Side-chain swaps in a minibinder against a phosphopantetheinyl transferase

The target was a phosphopantetheinyl transferase from Flavobacterium.

Target sequence: MIGNDLVDLATAAKESNWRRKGYLGKIFTDSEQSYIKNSVLQETAVWVLWSMKEAAYKIWNRKSGIRSFNPKSFQCDVARMNQSAASGTIRVGGTFYLSDTQINSEFVHTVCRIADCRKPLFVTIVKHESDIERRNDLTRDMNGILRVAGVPGALISKSHHGGYCSYLSTFKMI

Starting binder sequence: QQELSGAYRQARIIRDTLESLRRNGGSPEVREALLEAASSFERALRDDDDEDSRRARDLLEETRREFARQ

This is the structural model for those sequences.
């Protein structure tokens, strides 16, 4: 079980005023807000934490069938962070998800997986979804979720925001 | 395309999170739940004999010993 979330930083800055009073309190727990406040890179911390919640929600939703998203129920710990990467965990009830985040000047991209997902994962980020979705072995199921034919147990997760598309897979995409 | 390696990376994240909780005064309940997740992951790896899985099991065992002493 895998999930991802991409945040185009320029687009996020236009769509969201995270500094607005009350914004952080709707999304983040007290400990997460303290983490943001104490971070050298506060805006990056906001999007790292947000993308952790979104990526974990993808796994949780597909596993539970529950479609309602309460961001505070996805309790994050950012264990490490620097200018190019972060890693951590997300707790939902009694379950932990593990996260890896790529950070650069253009985007934040978080990968989540359940603890027993032992296989290597592959990340492919492109500007145009046609660079990937022209593949004849990719289809969408009745819920719009990308599927790959001919590889038993293979998983793929897509995220798109602003000018970027990301694909997380259990197989080499290219 | 970027590859994210499997078991050892996951074990490292679990250990790094436990270190973060110890450093920041995280709740005993969260620490205990994460140690249980680490034990579950160690058990899931027991029949995997590749180098990555062996490194992961070693790290998880060391982590259990270090953090369960509380």
């Amino acid at each position: 079980m895998i999930g991802n979330d991409l945040v185009d930083l320029a687009t996020a800055a236009k769509e969201s005023n995270w500094r607005r009073k009350g914004y952080l309190g709707k999304i983040f727990t007290d400990s997460e807000q303290s983490y943001i406040k104490n971070s050298v890179l506060q805006e990056t911390a906001v999007w790292v934490l947000w993308s952790m919640k979104e990526a974990a929600y993808k796994i949780w939703n597909r596993k539970s069938g529950i479609r309602s998203f309460n961001p505070k129920s996805f309790q994050c710990d950012v264990a490490r962070m620097n200018q190019s990467a972060a890693s951590g965990t997300i707790r939902v009830g009694g379950t932990f998800y593990l996260s890896d985040t790529q950070i650069n000047s253009e985007f934040v991209h978080t990968v989540c997986r359940i603890a027993d997902c032992r296989k290597p994962l592959f990340v492919t980020i492109v500007k145009h979804e046609s660079d990937i979705e022209r593949r004849n072995d990719l289809t969408r199921d009745m819920n719009g979720i990308l599927r790959v034919a001919g590889v038993p147990g293979a998983l793929i997760s897509k995220s798109h925001h602003g000018g970027y598309c990301s694909y997380l897979s259990t197989f080499k995409m290219i | 395309q970027q590859e994210l390696s499997g078991a050892y990376r996951q074990a490292r994240i679990i250990r790094d999170t436990l270190e973060s909780l110890r450093r920041n005064g995280g709740s005993p309940e969260v620490r205990e739940a994460l140690l249980e997740a680490a034990s579950s992951f160690e058990r899931a790896l027991r029949d995997d004999d590749d180098e990555d899985s062996r490194r992961a099991r070693d790290l998880l065992e060391e982590t259990r010993r270090e953090f369960a002493r509380q």

All structures and effects on binding described here were computed rather than measured.

The first candidate changed binder Glu3 to Gln and scored below the starting design. Glu3, in the binder's short strand, had rested against target Pro120 and Phe122. The variant could not be placed reliably, which left the cause unclear. The starting design remained the reference, the best design so far and the base for further swaps.

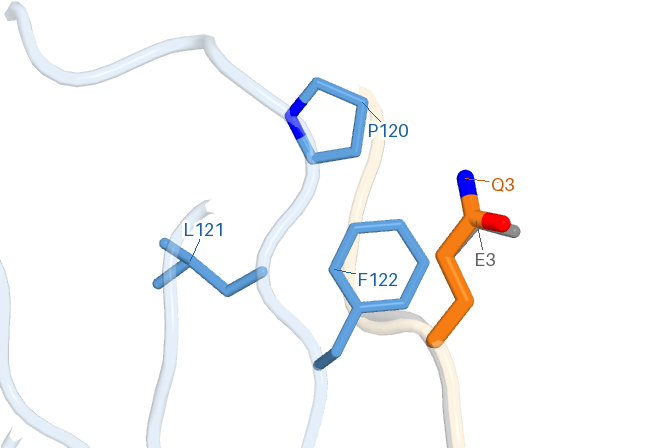
Glu3 to Gln beside target Pro120 and Phe122, with the old side chain gray, the new one orange and target residues blue. Only one of the repeated predictions is pictured each time, with dashes for its possible hydrogen bonds; the text follows the consensus of the predictions, so the two can differ.

With Gln10 to Ser, Glu61 to Arg and Ala68 to Gly, predicted affinity rose sharply. In the binder's first helix, serine kept the hydrogen bond to the backbone of target Cys117 but gave up glutamine's packing against Leu98 and Arg113. Binder Ala7 gained contact with target Arg118, while binder Ser5 lost a backbone hydrogen bond to target Arg113. A smaller residue may have let the helix settle better. Binder positions 61 and 68 made no lasting target contact, but no single swap could be credited. All three entered the new reference.

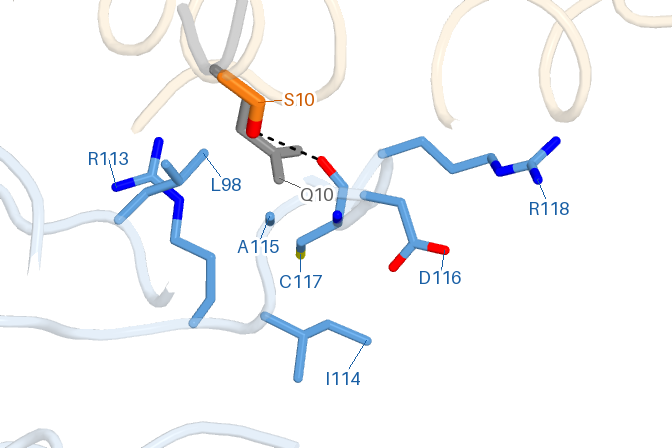
Gln10 to Ser near target Leu98, Arg113, Cys117 and Arg118.

Leu45 to Met, in the binder's second helix, was predicted to be neutral. Both side chains lay against target Arg118, whose long aliphatic stem apparently suited either one. Leucine was retained.

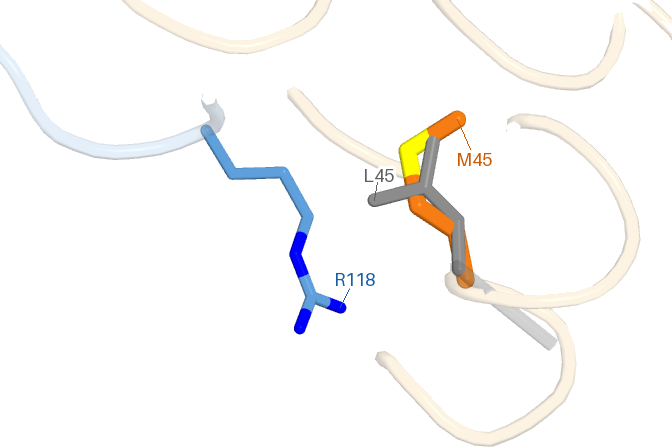
Leu45 to Met beside target Arg118.

Combining Glu3 to Val, Leu4 to Met and Phe41 to Lys gave a far poorer predicted binder. In the reference, binder Leu4 packed against target Val111 and Leu121 and paired with the latter's backbone, while binder Phe41 met target Asp116. The strand's fit may have been disturbed, but the candidate had no dependable bound structure to show it and was dropped.

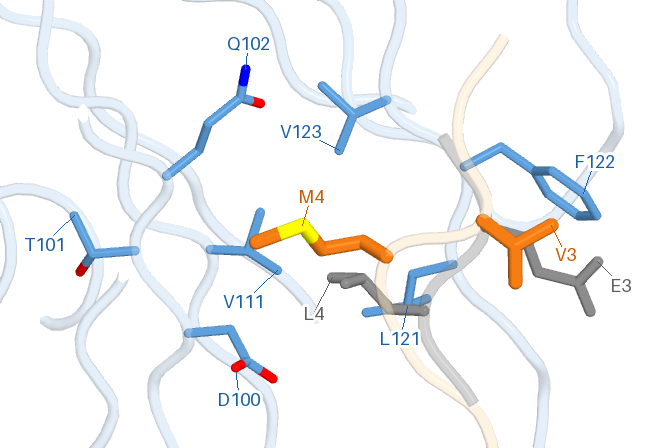
Leu4 to Met and Glu3 to Val near target Val111, Leu121 and Phe122.

After Glu3 to Asp, Ile14 to Glu and Asp16 to Asn, predicted binding was much weaker, and the reference stood. Binder Ile14 had contacted target Leu98, and binder Asp16 had lain against target Arg80. Putting a charge beside leucine and removing one beside arginine could both be costly, although the variant's placement was too uncertain to confirm either idea.

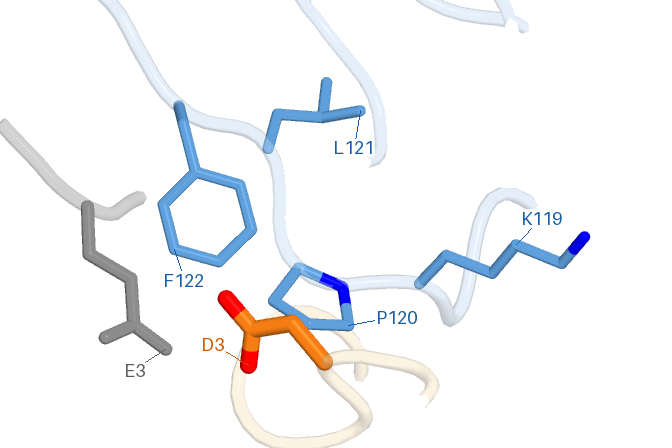
Glu3 to Asp, with the variant laid onto the earlier design's pose, near target Pro120 and Phe122.

The candidate carrying Leu21 to Ile, Asp48 to Glu and Asp52 to Lys scored far below the reference and was set aside. Glutamate at binder loop position 48 preserved the salt bridge to target Arg118. Only glancing contacts vanished, those of binder Leu21 with target Asp77 and binder Asp52 with target Arg118. These losses hardly explained so large a fall, though reversing a charge near the arginine may have contributed.

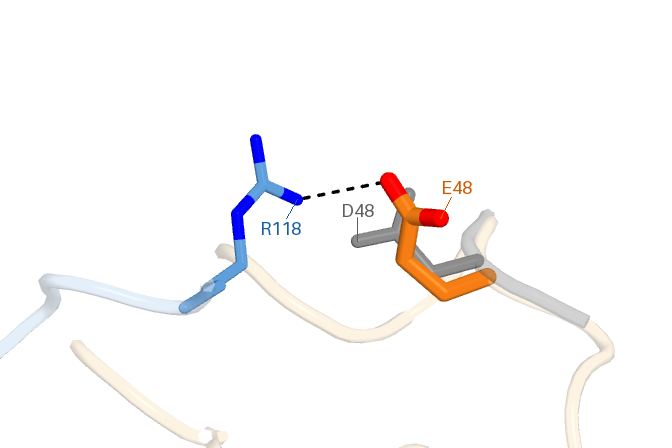
Asp48 to Glu beside target Arg118.

Phe41 to Leu left predicted affinity about the same and was not adopted. From the second helix, leucine kept the contact with target Asp116 and also reached Arg118. Binder Ser5 regained its hydrogen bond to target Arg113, but binder Ala7 and Ala44 lost interactions with target Arg118, as did binder Ile13 with target Ser87. Gains and losses may have cancelled.

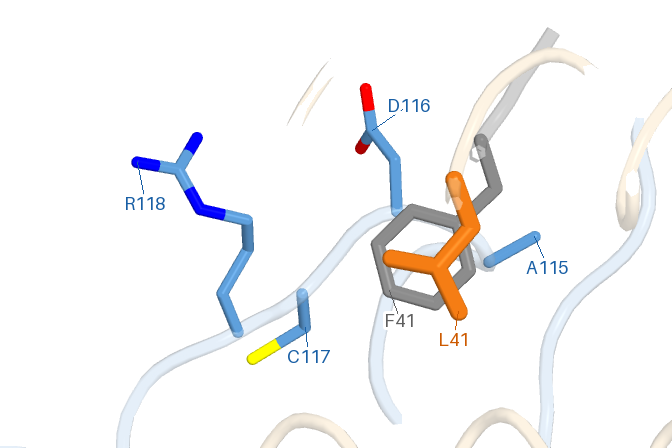
Phe41 to Leu near target Asp116 and Arg118.

Together, Leu4 to Ile, Val30 to Phe and Phe41 to Ile were predicted to be strongly deleterious, so the reference was kept. The swaps involved separate patches of the target: Val111 and Leu121, Arg91 and Phe96, and Asp116, respectively. Isoleucine branches closer to the backbone than leucine or phenylalanine and might have fitted poorly, but no reliable complex emerged to locate the problem.

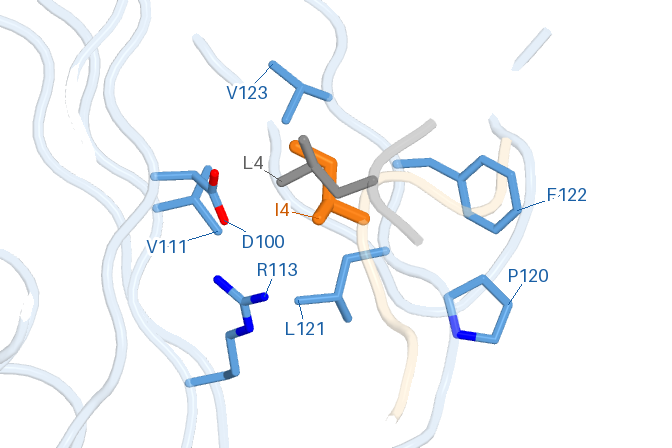
Leu4 to Ile, with the variant laid onto the earlier design's pose, near target Val111 and Leu121.

Ala44 to Ile scored about level with the reference. This second-helix residue kept its backbone hydrogen bond to target Arg118 and added packing against both it and Asp116, while binder Phe41 reached target Cys117. More nonpolar contact with this charged loop seemed to bring little, and alanine stayed.

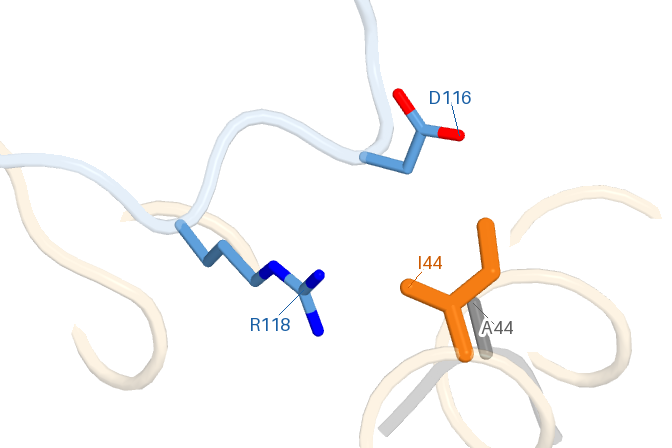
Ala44 to Ile beside target Asp116 and Arg118.

With Glu3 to Asn, predicted affinity fell. The shorter side chain still touched target Pro120 but no longer Phe122, and binder Gln1 lost its hydrogen bonds to target Thr124 and Met173, along with its packing on the latter. New contacts from binder Leu4 and Ser5 to target Arg113, and from Ser5 to the backbone of target Lys119, apparently did not compensate. The swap was discarded.

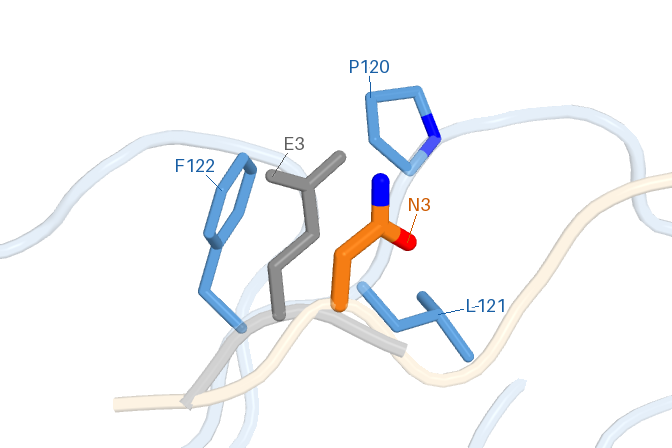
Glu3 to Asn near target Pro120, Leu121 and Phe122.

Ala7 to Glu, Arg9 to Tyr and Ser10 to Asn produced a much poorer predicted binder, which was not kept. In the reference, these first-helix residues supplied, respectively, backbone pairing with target Arg118, a salt bridge to Asp100 and a hydrogen bond to the Cys117 backbone. Crowding at the small positions and loss of the charge pair were plausible causes, but the candidate's binding geometry was unresolved.

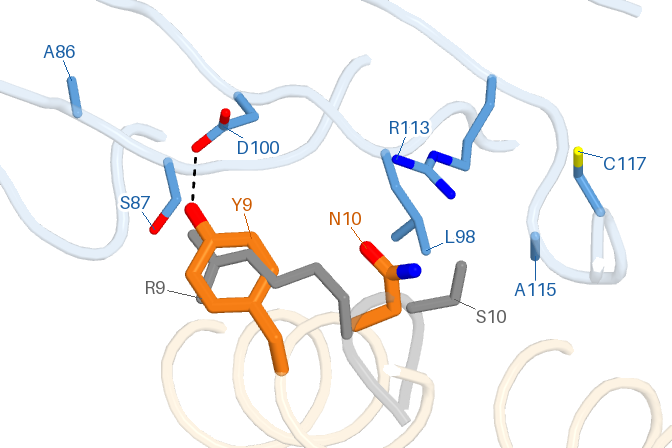
Ser10 to Asn and Arg9 to Tyr near target Leu98, Asp100, Arg113 and Cys117.

Val30 to Phe alone was predicted to be beneficial and gave a new reference. The larger second-helix side chain retained contact with target Arg91 and Phe96 and extended to Thr89, probably covering this aromatic patch more fully. Binder Ala33 lost contact with target Phe96, but binder Ser5 recovered its hydrogen bond to target Arg113, and binder Arg9 packed against target Asp100 and Arg113. The earlier loss with Phe30 therefore probably arose from one or both accompanying isoleucines, or from the combination.

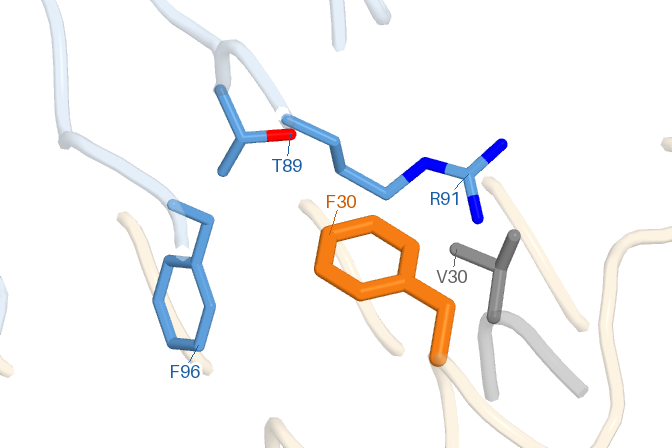
Val30 to Phe beside target Thr89, Arg91 and Phe96.

When Gln1 to Val, Ile14 to Val and Leu45 to Met were combined, predicted binding was weaker, and the reference held. Binder Gln1 had lain against target Phe122, Lys172 and Met173 and hydrogen-bonded to the Met173 backbone. Valine, lacking a polar side chain, touched only target Ile174. Binder positions 14 and 45 kept their target partners, Leu98 and Arg118, making the terminal swap the likeliest cause, though it was not tested alone.

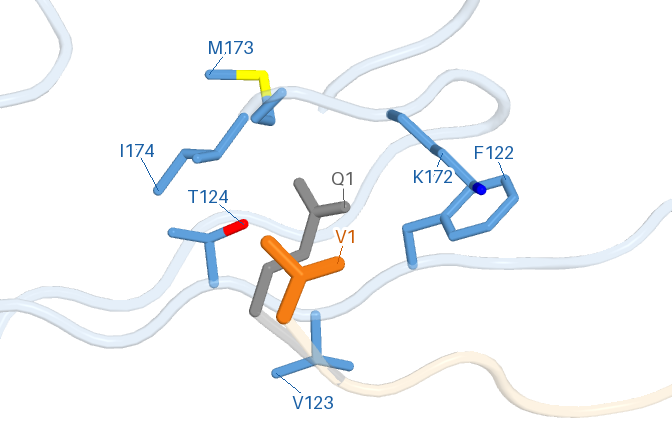
Gln1 to Val near target Phe122, Lys172, Met173 and Ile174.

Glu3 to Gln, now made in a binder carrying four other swaps, scored above the reference and was carried forward. Glutamine packed against target Pro120 and Phe122 just as glutamate had. The same swap had been deleterious in the starting design, so a simple preference for an uncharged residue could not account for both results. Its effect appeared to depend on the rest of the binder, in a way the contacts did not explain.

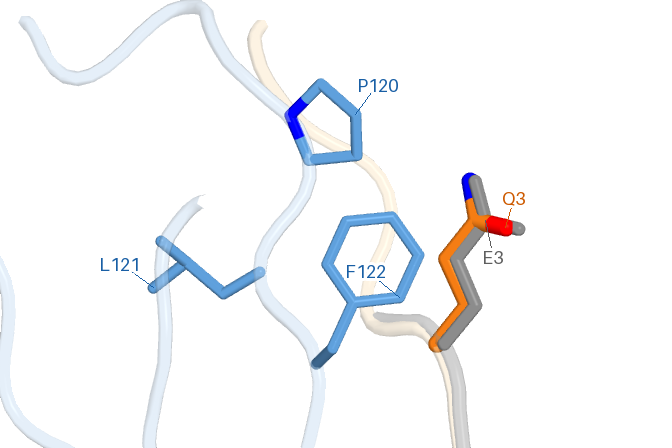
Glu3 to Gln beside target Pro120, Leu121 and Phe122.

With Gly6 to Tyr, Phe41 to Glu and Asp48 to Asn, predicted affinity fell steeply, and the candidate was rejected. The tyrosine, at the start of the first helix, spread over target Arg113, Lys119, Pro120 and Leu121, yet binder Ala7 lost its backbone pairing and packing with target Arg118. Binder Glu41 brought a like charge close to target Asp116, and binder Asn48 gave up the salt bridge to target Arg118. Any of these costs may have outweighed the added packing.

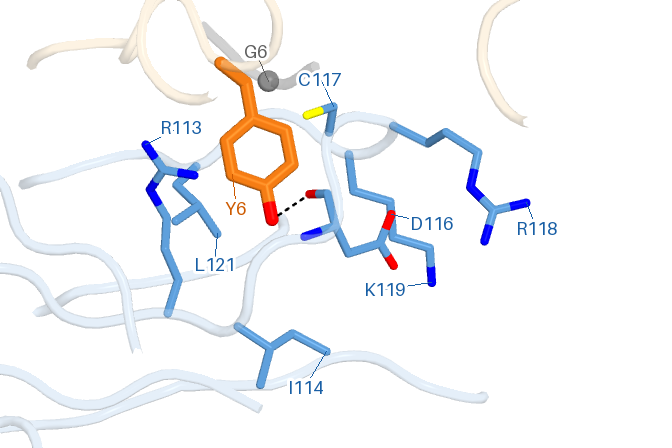
Gly6 to Tyr near target Arg113, Arg118, Lys119 and Leu121.

The best design overall carried Glu3 to Gln, Gln10 to Ser, Val30 to Phe, Glu61 to Arg and Ala68 to Gly. It was a far better predicted binder than the start, and its interface was modelled with confidence.

Final binder sequence: QQQLSGAYRSARIIRDTLESLRRNGGSPEFREALLEAASSFERALRDDDDEDSRRARDLLRETRREFGRQ

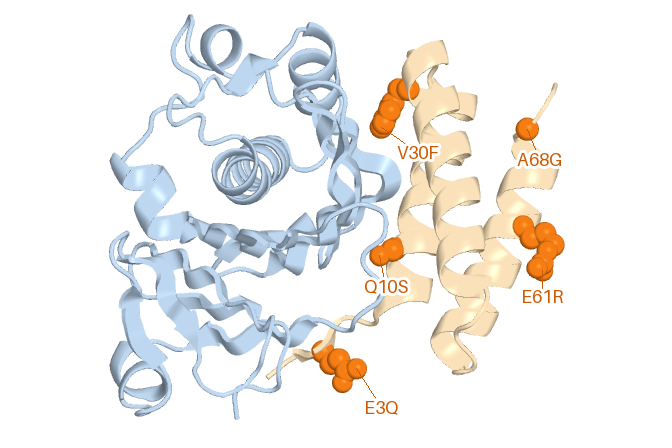
The whole final complex, with the target pale blue, the binder pale orange and side chains that differ from the start as orange spheres.

The predictions favored a binder strand paired with the backbone of target Leu121 and Val123, with a hydrogen-bonding Gln1, a residue at position 3 long enough to reach target Phe122, and Leu4 against target Val111. In the binder's first helix they favored small residues at positions 6, 7 and 10, nonpolar Ile13 and Ile14 over target Leu98, Arg9 opposite target Asp100, and acidic residues at 16 and 19 opposite target Arg80. Farther along, they favored an aromatic ring at binder position 30 beside target Phe96 and an acid at 48 for target Arg118. Apart from positions 3 and 30, these preferences rested on modelled contacts and grouped swaps.

Binder positions 41, 44 and 45 tolerated the single nonpolar swaps tried, without gain. The predictions argued against shortening residue 3 and, less directly, against crowding the start of the first helix, placing acids beside target Leu98 or Asp116, or trading backbone hydrogen bonds and salt bridges for extra bulk.